The target is an Lrp/AsnC ligand binding domain-containing protein from Rhodobacterales: MSTCVFIQIRCKPGTTYRVAEEIALRELHSELYSTSGDFDLLMKVYIPGGEDVGKYINDRLLDIDGIERSLTTMTYKVF

The starting binder is an antibody Fv: VH: QVQLQQSGPELVRPGASVKMSCKASGYDITKYRVHWVKQRPGQALEWIGMINPDPGYQTLNQKFRGKATLNVDKSSNTAYMQLSSLTSEDSAVYYCARLQRKLDYWGQGTTLTVSS VL: DIQMTQSPASLSASVGETVTITCRASENVLRLVTWYQQKQGKSPQLLVYNRDKLAEGVPSRFSGSGSGTQFSLKINSLQPEDFGGYFCQHPFSARRTFGGGTKLEVK

Predicted complex (target, then binder):
């Protein structure tokens, strides 16, 4: 059973579109938005069943050049 | 090592439906999206859509909404595409593919012929 | 939708020549252009991704370039195995669109 998470991403100045390009090429997201506020991107991700969520994200997202920080929000139940 | 093996050629009548398969070997099909592509003889490639097997959502090219339905059977490691209400316009080779930034894997294609 | 207009539709060249194929997007696609090679009767194979990065196993005589809406695939010193079809694609959107293709034929 997959786990749905939301990830907010803060990018280095001028890199948001490059970060979005790399996310798209890796096919990481189910949804990806540019946003206002403290973060530049909001991403919805389904993590395959049996994966360590933190490791999955670290291995696939955090080596993208241009990411300053990220905030992962776990989900538990859909209403 | 990674392979996508597609089902054999299909000859069908107009108005019928067809279901073709794409079996993955060398990897777990639920870990990657499966893309489907149409190519009529001598013509360009046309993207039909993709399915993310976990949790099983699909995105279709608007041209193929109502025409194509995408599914994955996790237990057989196989993706399926069903085409409905067939016309001669649907005669083509159909490919399944796993597309990644550095390396793609494509099936060998399934030839569909729709004839009276 | 984003349209990819590819030119020329066909191209004749000799082994050893250098050729260039172009692809124009209907709007700015950043660097999100992919090039495929397709030999007759075969499935497509990835050649270039993200404008200018070579896929695994692709010889360095292939190169991609461009920006915004205008992109090119260049093949230096053509080899016999390079003849066939070439397609550009935009992979980042709600729709993935291919260019019309270029047939590269031996002169």
């Amino acid at each position: 059973m997959s786990t749905c998470v939301f990830i907010q991403i803060r990018c280095k100045p001028g890199t948001t579109y490059r970060v979005a390009e790399e996310i798209a090429l890796r096919e990481l997201h189910s949804e990806l938005y540019s946003t206002s506020g403290d973060f530049d991107l909001l991403m919805k991700v389904y993590i395959p069943g049996g994966e360590d969520v933190g490791k999955y994200i670290n291995d696939r997202l955090l080596d993208i050049d241009g990411i300053e920080r990220s905030l992962t929000t776990m989900t538990y139940k859909v209403f | 090592q990674v392979q996508l093996q597609q089902s054999g050629p299909e000859l069908v009548r107009p108005g019928a439906s067809v279901k073709m398969s794409c079996k993955a070997s060398g990897y777990d099909i639920t870990k990657y999206r499966v893309h489907w592509v149409k190519q009529r003889p001598g013509q360009a490639l046309e993207w039909i859509g993709m399915i993310n097997p976990d949790p099983g959502y699909q995105t279709l090219n608007q041209k193929f909404r109502g025409k194509a339905t995408l599914n994955v059977d996790k237990s057989s490691n196989t993706a399926y595409m069903q085409l409905s209400s067939l016309t001669s316009e649907d005669s083509a080779v159909y490919y399944c593919a796993r597309l990644q930034r550095k390396l793609d894997y494509w099936g060998q294609g399934t030839t569909l012929t729709v004839s009276s | 939708d984003i349209q990819m207009t590819q030119s020329p539709a066909s191209l004749s060249a000799s082994v050893g020549e250098t050729v260039t194929i172009t692809c124009r997007a209907s709007e700015n696609v950043l660097r999100l252009v992919t090039w495929y090679q397709q030999k007759q009767g075969k499935s497509p194979q990835l050649l270039v991704y993200n404008r200018d990065k070579l896929a695994e196993g692709v010889p360095s005589r292939f190169s991609g370039s461009g920006s915004g809406t205008q992109f090119s695939l260049k093949i230096n010193s053509l080899q016999p195995e390079d003849f066939g079809g070439y397609f550009c694609q935009h992979p980042f959107s709600a729709r993935r669109t291919f260019g019309g293709g270029t047939k590269l034929e031996v002169k």

Binder residues are marked HC for the heavy chain or LC for the light chain, and unmarked residues belong to the target. Numbering runs sequentially along each chain. The complexes are computed models, so every structure and outcome here is a prediction rather than a measurement.

The site runs from a helix bearing Y17, R18, E21, E22, A24, L25 and R26, through a loop at E27 and H29, onto strands carrying S30, Y46, P48 and S2. At the start, the LC loops and the third HC loop cover the helix, while the second HC loop lies over the strands. Between them, HC R33, HC H35 and LC R96 converge on E27.

## Mutant 1: HC P55→L

HC P55→L is a predicted setback. The proline rests against Y46, and with leucine the model no longer places the Fv reliably. Leucine reaches farther and frees the backbone, either of which could disturb the loop, but there are no trustworthy new contacts to inspect. The starting Fv remains the working design.

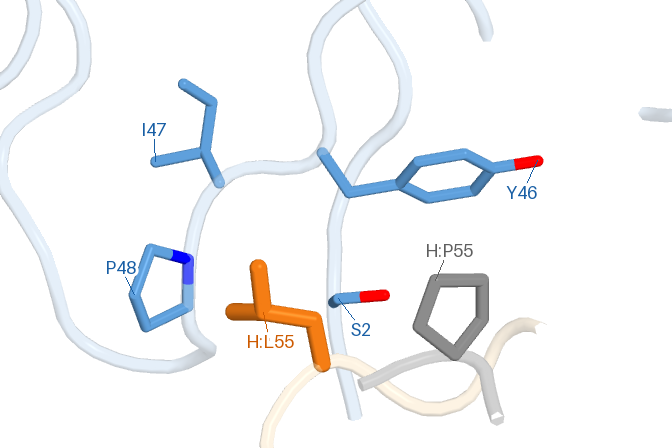
HC P55→L beside S2, Y46, I47 and P48, with the old side chain gray, the new one orange and target residues blue. Throughout, dashed lines are the polar contacts of just the one model drawn; the text follows the consensus of the predictions, so the two can differ.

## Mutant 2: HC D54→N, HC L99→P, LC L30→F, LC L32→F

Modeled against the target, the mutant combining HC D54→N, HC L99→P, LC L30→F and LC L32→F loses affinity. Beforehand, HC D54 lies against S2 and P48 and hydrogen-bonds to the G49 backbone, while HC L99 only grazes E27. On the helix, LC L30 meets Y17 and E21, and LC L32 meets E21 and L25.

The mutant has no well-defined binding mode. The phenylalanines may crowd the helix, or the proline may distort its loop, but these effects cannot be separated. None of the mutations is kept.

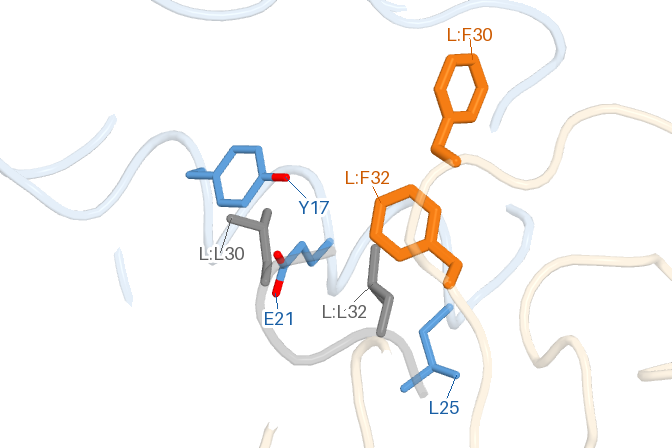
LC L32→F and LC L30→F with Y17, E21 and L25.

## Mutant 3: LC L32→N

Predicted binding worsens with LC L32→N. The leucine covers E21 and L25, whereas the asparagine mutant cannot be positioned with confidence. A short polar amide is probably a poor partner for the hydrophobic L25, so the leucine stays.

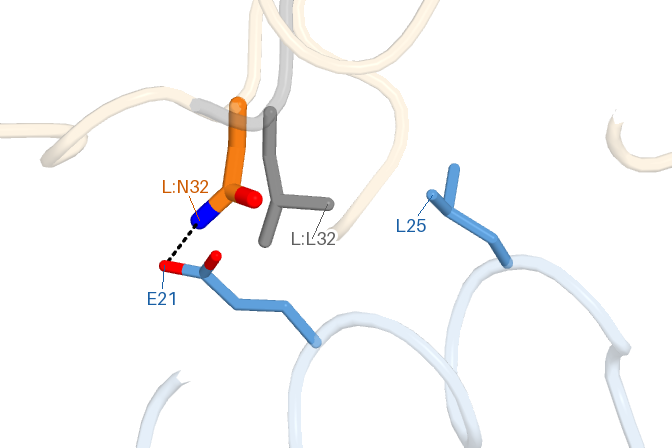
LC L32→N next to E21 and L25.

## Mutant 4: HC H35→N

The prediction for HC H35→N is a setback. The histidine hydrogen-bonds to E27, and after the swap the geometry of the complex is uncertain. Asparagine can also donate a hydrogen bond, but it is shorter and may not reach the carboxylate. The working design keeps histidine.

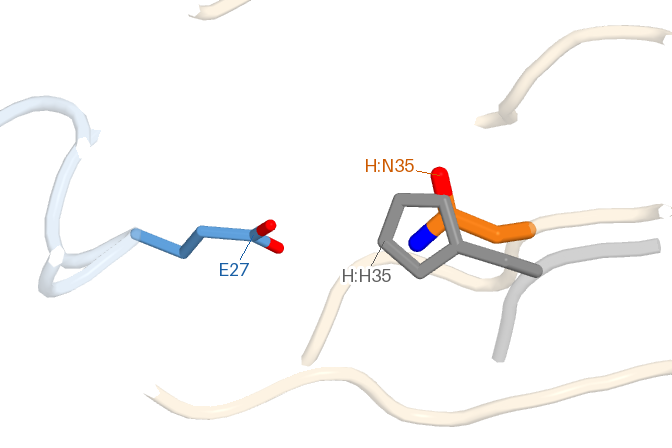
HC H35→N opposite E27.

## Mutant 5: LC P91→I

The LC P91→I mutant shows a computed gain in affinity. Proline only skims L25, while isoleucine sits firmly against it. Elsewhere, HC R33 picks up a hydrogen bond to the E27 backbone. The likely benefit is fuller burial of L25, which LC L32, LC N50 and HC R101 already border. This mutant becomes the working design.

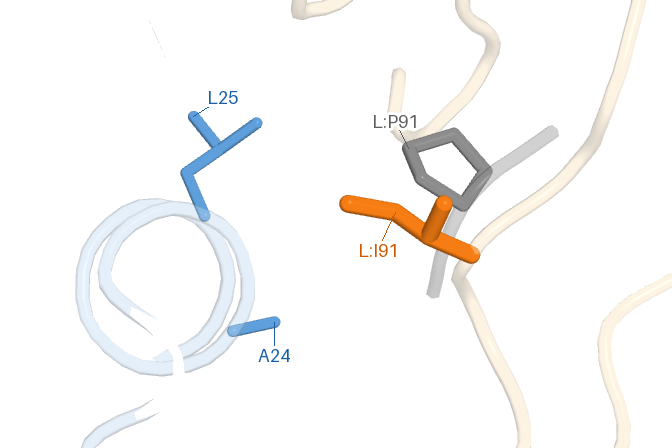
LC P91→I beside A24 and L25.

## Mutant 6: HC D54→E

Predicted binding holds about level with HC D54→E. In the working design, the aspartate contacts S2 and hydrogen-bonds to the backbones of S2 and G49. The longer glutamate keeps the G49 bond but leaves S2 to lean on P48. That looks like an even trade, and the mutation is not carried forward.

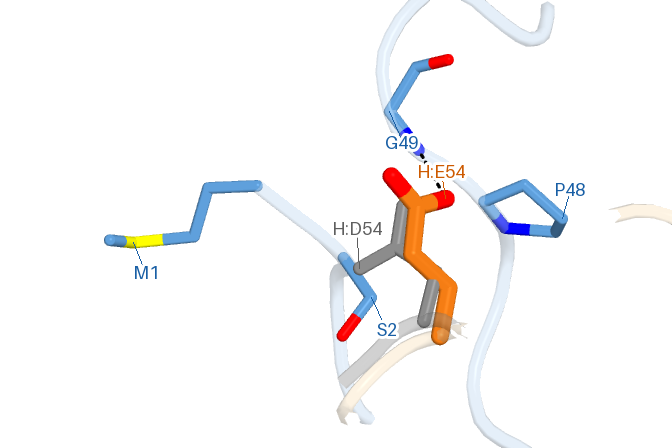
HC D54→E among M1, S2, P48 and G49.

## Mutant 7: HC R33→D

HC R33→D comes out as a large predicted setback. The arginine lies along E27 and hydrogen-bonds to the backbones of E27 and H29. With aspartate, no dependable arrangement of the complex emerges. Aspartate lacks both the reach and the donor groups of arginine, and its negative charge probably repels E27. The arginine stays.

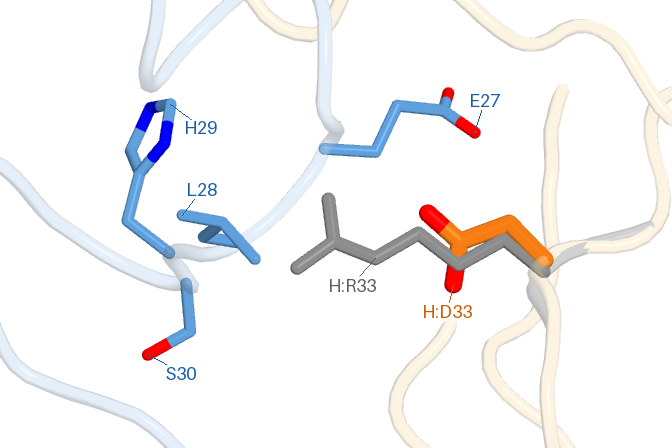
HC R33→D laid onto the earlier design's pose, with E27, L28, H29 and S30.

## Mutant 8: HC H35→Y, HC N52→I, HC P55→S, LC Y49→L

With HC H35→Y, HC N52→I, HC P55→S and LC Y49→L together, modeled affinity falls. HC Y35 preserves the hydrogen bond to E27. HC I52 brushes Y46, where asparagine had no consistent contact, and HC Y57 gains contact with S30.

Against that, HC S55 keeps the proline's contact with Y46 but drops S2, and the framework mutation LC Y49→L gives up L25. LC I91 also comes away from L25, and HC R101 no longer rests against E22. Thinner packing around the helix plausibly explains the loss, though no single mutation can be blamed. The set is discarded.

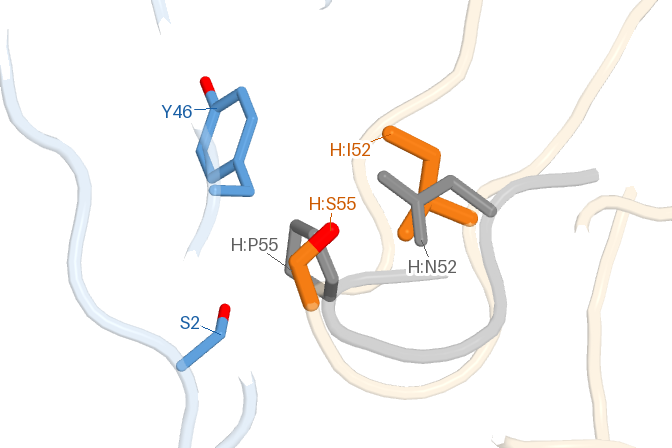
HC P55→S and HC N52→I near S2 and Y46.

## Mutant 9: HC D54→E, HC L99→F, HC Q100→N, HC R101→Y

Predicted binding improves with HC D54→E, HC L99→F, HC Q100→N and HC R101→Y. HC R101 forms a salt bridge with E22, but it also holds a positive charge close to R26. The tyrosine hydrogen-bonds to E22 instead, spreads across E22, L25 and R26, and makes a main-chain hydrogen bond with the L25 backbone. A neutral aromatic seems well suited to this patch of mixed charge.

HC F99 presses against E27, which leucine hardly reached. HC N100, like the glutamine, only grazes L25, and HC E54 exchanges the S2 and G49 interactions for contact with P48. Since HC D54→E was neutral alone, the gain probably comes from the third HC loop, though its mutations are not isolated. All four enter the working design.

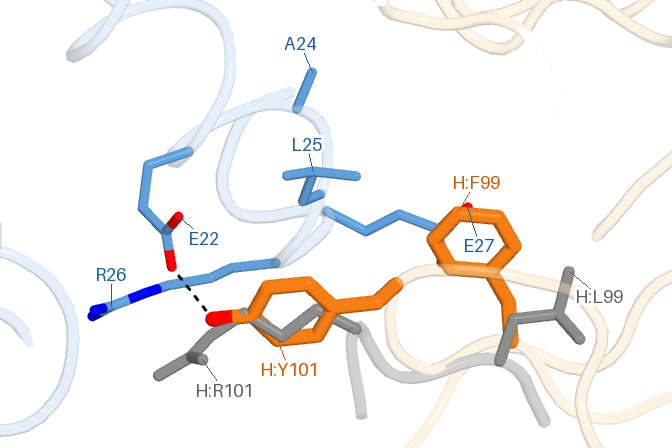
HC R101→Y and HC L99→F with E22, A24, L25, R26 and E27.

## Mutant 10: HC P55→V

HC P55→V is a predicted improvement. Here the proline reaches only Y46, whereas valine nestles among S2, Y46, I47 and P48. In addition, HC E54 gains a hydrogen bond to Y56, HC Y57 meets S30, and HC F99 extends to L25.

Leucine fared worse at this position, albeit in the starting background, so hydrophobicity alone is unlikely to be the explanation. The compact, branched shape of valine appears to fit this surface. It is carried forward.

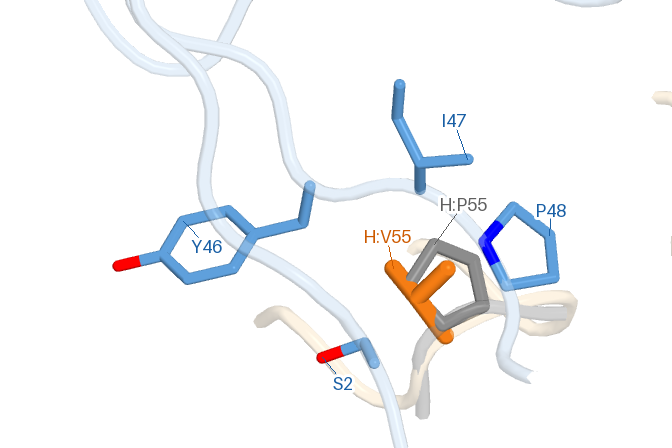
HC P55→V among S2, Y46, I47 and P48.

## Mutant 11: HC K102→G, LC R96→Y

The mutant pairing HC K102→G with LC R96→Y gains computed affinity. The salt bridge from LC R96 to E27 becomes a tyrosine hydrogen bond, and LC R31 settles against R18. HC position 102 makes no lasting target contact as either lysine or glycine.

E27 apparently does not need a charged partner from the LC, perhaps because HC R33 is already close by. The contacts do not clearly explain the gain, however, and the glycine could act through loop shape. Both mutations are kept.

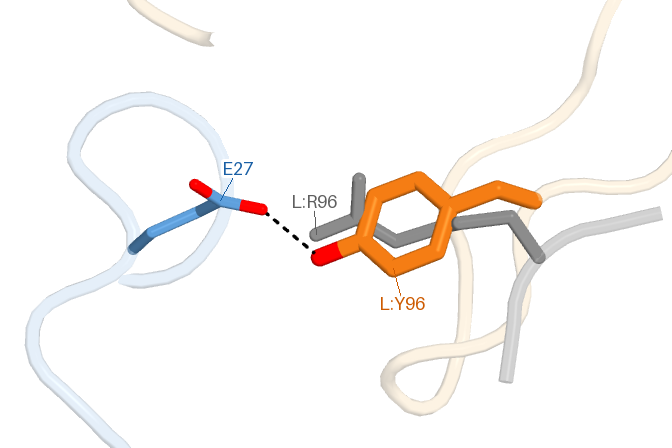
LC R96→Y facing E27.

## Mutant 12: HC H35→E, LC L30→Y

Predicted binding worsens sharply with HC H35→E and LC L30→Y. In the working design, HC H35 bonds to E27 and LC L30 lies against Y17 and E21, but the mutant's placement is too uncertain to read. Repulsion between the new glutamate and E27 is a reasonable suspect, although the bulkier tyrosine could also crowd the helix. Neither is adopted.

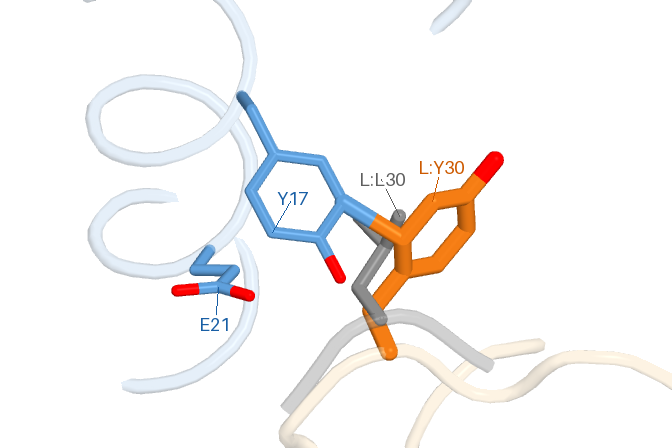
LC L30→Y beside Y17 and E21.

## Mutant 13: HC H35→R, HC V55→I, HC Y101→V, LC R31→M

Taken together, HC H35→R, HC V55→I, HC Y101→V and LC R31→M are a large predicted setback. HC R35 turns the hydrogen bond with E27 into a salt bridge, but much else is lost. HC I55 misses I47. HC V101 retains the L25 contact and main-chain bond while abandoning E22 and R26. LC M31 keeps its contact and backbone hydrogen bond with E21 and removes the like charge near R18, at the cost of the E21 salt bridge and the R18 packing.

HC E54 also parts from Y56, and HC Y57 loses its hydrogen bond to the S30 backbone. These scattered losses seem to outweigh anything the new salt bridge offers, and the working design stands.

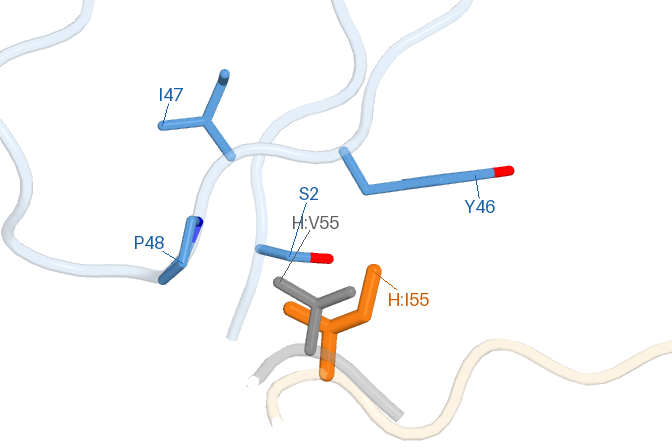
HC V55→I with S2, Y46, I47 and P48.

## Mutant 14: HC E54→G, HC Y57→W, LC K53→T, LC A94→Y

The mutant carrying HC E54→G, HC Y57→W, LC K53→T and LC A94→Y shows a modeled loss in affinity. LC Y94 looks attractive locally: where alanine scarcely meets H29 and S30, it covers both and hydrogen-bonds to the side chain and backbone of H29.

However, HC G54 loses the glutamate's contact and hydrogen bond with Y56 and only brushes P48. HC W57 still lies on S30 and Y46 but lacks the tyrosine's bond to the S30 backbone. LC position 53 has no stable contact either way. The losses in the second HC loop may dominate, leaving the value of LC Y94 alone unknown. Nothing is retained.

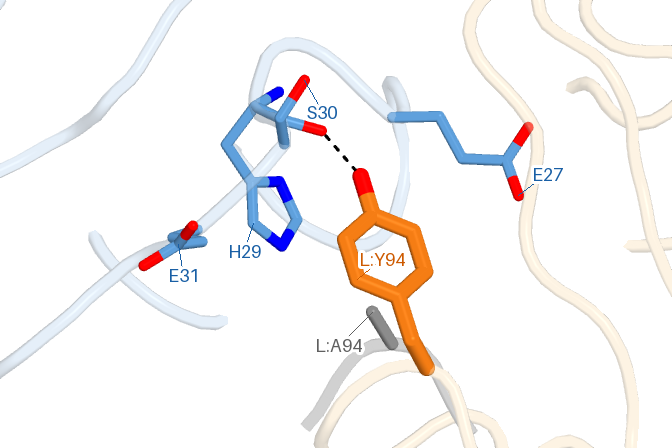
LC A94→Y near E27, H29, S30 and E31.

## Mutant 15: HC E54→D, LC L30→P

Binding is predicted to worsen with HC E54→D and LC L30→P. The shorter acid still meets P48 but no longer reaches Y56, and the proline keeps E21 while losing Y17. Aspartate and glutamate were about equivalent earlier, before the Y56 bond appeared, so length may matter now. The LC mutation could equally account for the loss. Both are left out.

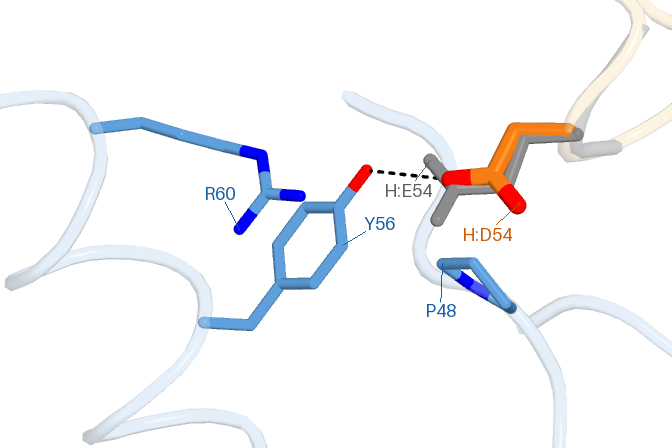
HC E54→D with P48, Y56 and R60.

## The final design

The best design overall is mutant 11: VH: QVQLQQSGPELVRPGASVKMSCKASGYDITKYRVHWVKQRPGQALEWIGMINPEVGYQTLNQKFRGKATLNVDKSSNTAYMQLSSLTSEDSAVYYCARFNYGLDYWGQGTTLTVSS VL: DIQMTQSPASLSASVGETVTITCRASENVLRLVTWYQQKQGKSPQLLVYNRDKLAEGVPSRFSGSGSGTQFSLKINSLQPEDFGGYFCQHIFSARYTFGGGTKLEVK

It carries HC D54→E, HC P55→V, HC L99→F, HC Q100→N, HC R101→Y, HC K102→G, LC P91→I and LC R96→Y. It is predicted to bind far better than the starting Fv, and its interface is modeled with confidence.

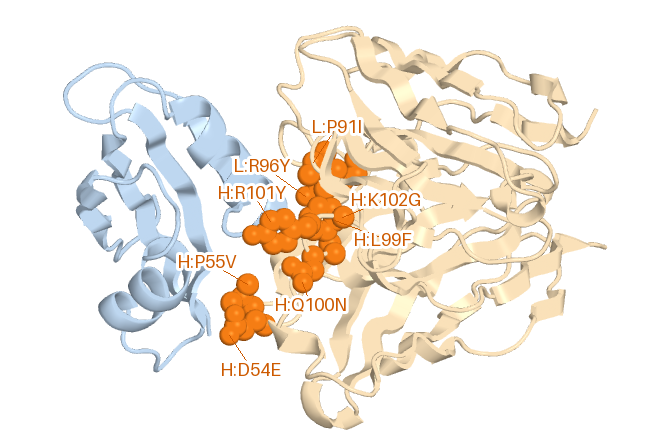
The whole final complex, with the target pale blue, the binder pale orange and side chains that differ from the start as orange spheres.

## What this target wants

On the helix, the predictions favor hydrophobic cover for L25 from LC L32, LC I91 and HC F99, with HC Y101 spanning E22, L25 and R26. Farther along, the favored design keeps LC L30 against Y17 and LC R31 paired with E21. Around E27, the models prefer hydrogen-bond donors: HC R33 for the loop backbone, and HC H35 and LC Y96 for the carboxylate. Over the strands they favor a compact valine at HC position 55, flanked by HC E54 reaching Y56 and HC Y57 bonding to the S30 backbone.

Single mutations support HC R33, HC H35, HC V55, LC L32 and LC I91, while the other preferences rest on combinations. The predictions argue against acids facing E27, a small polar residue at LC position 32, leucine at HC position 55, and giving up established contacts across the site in exchange for a new one.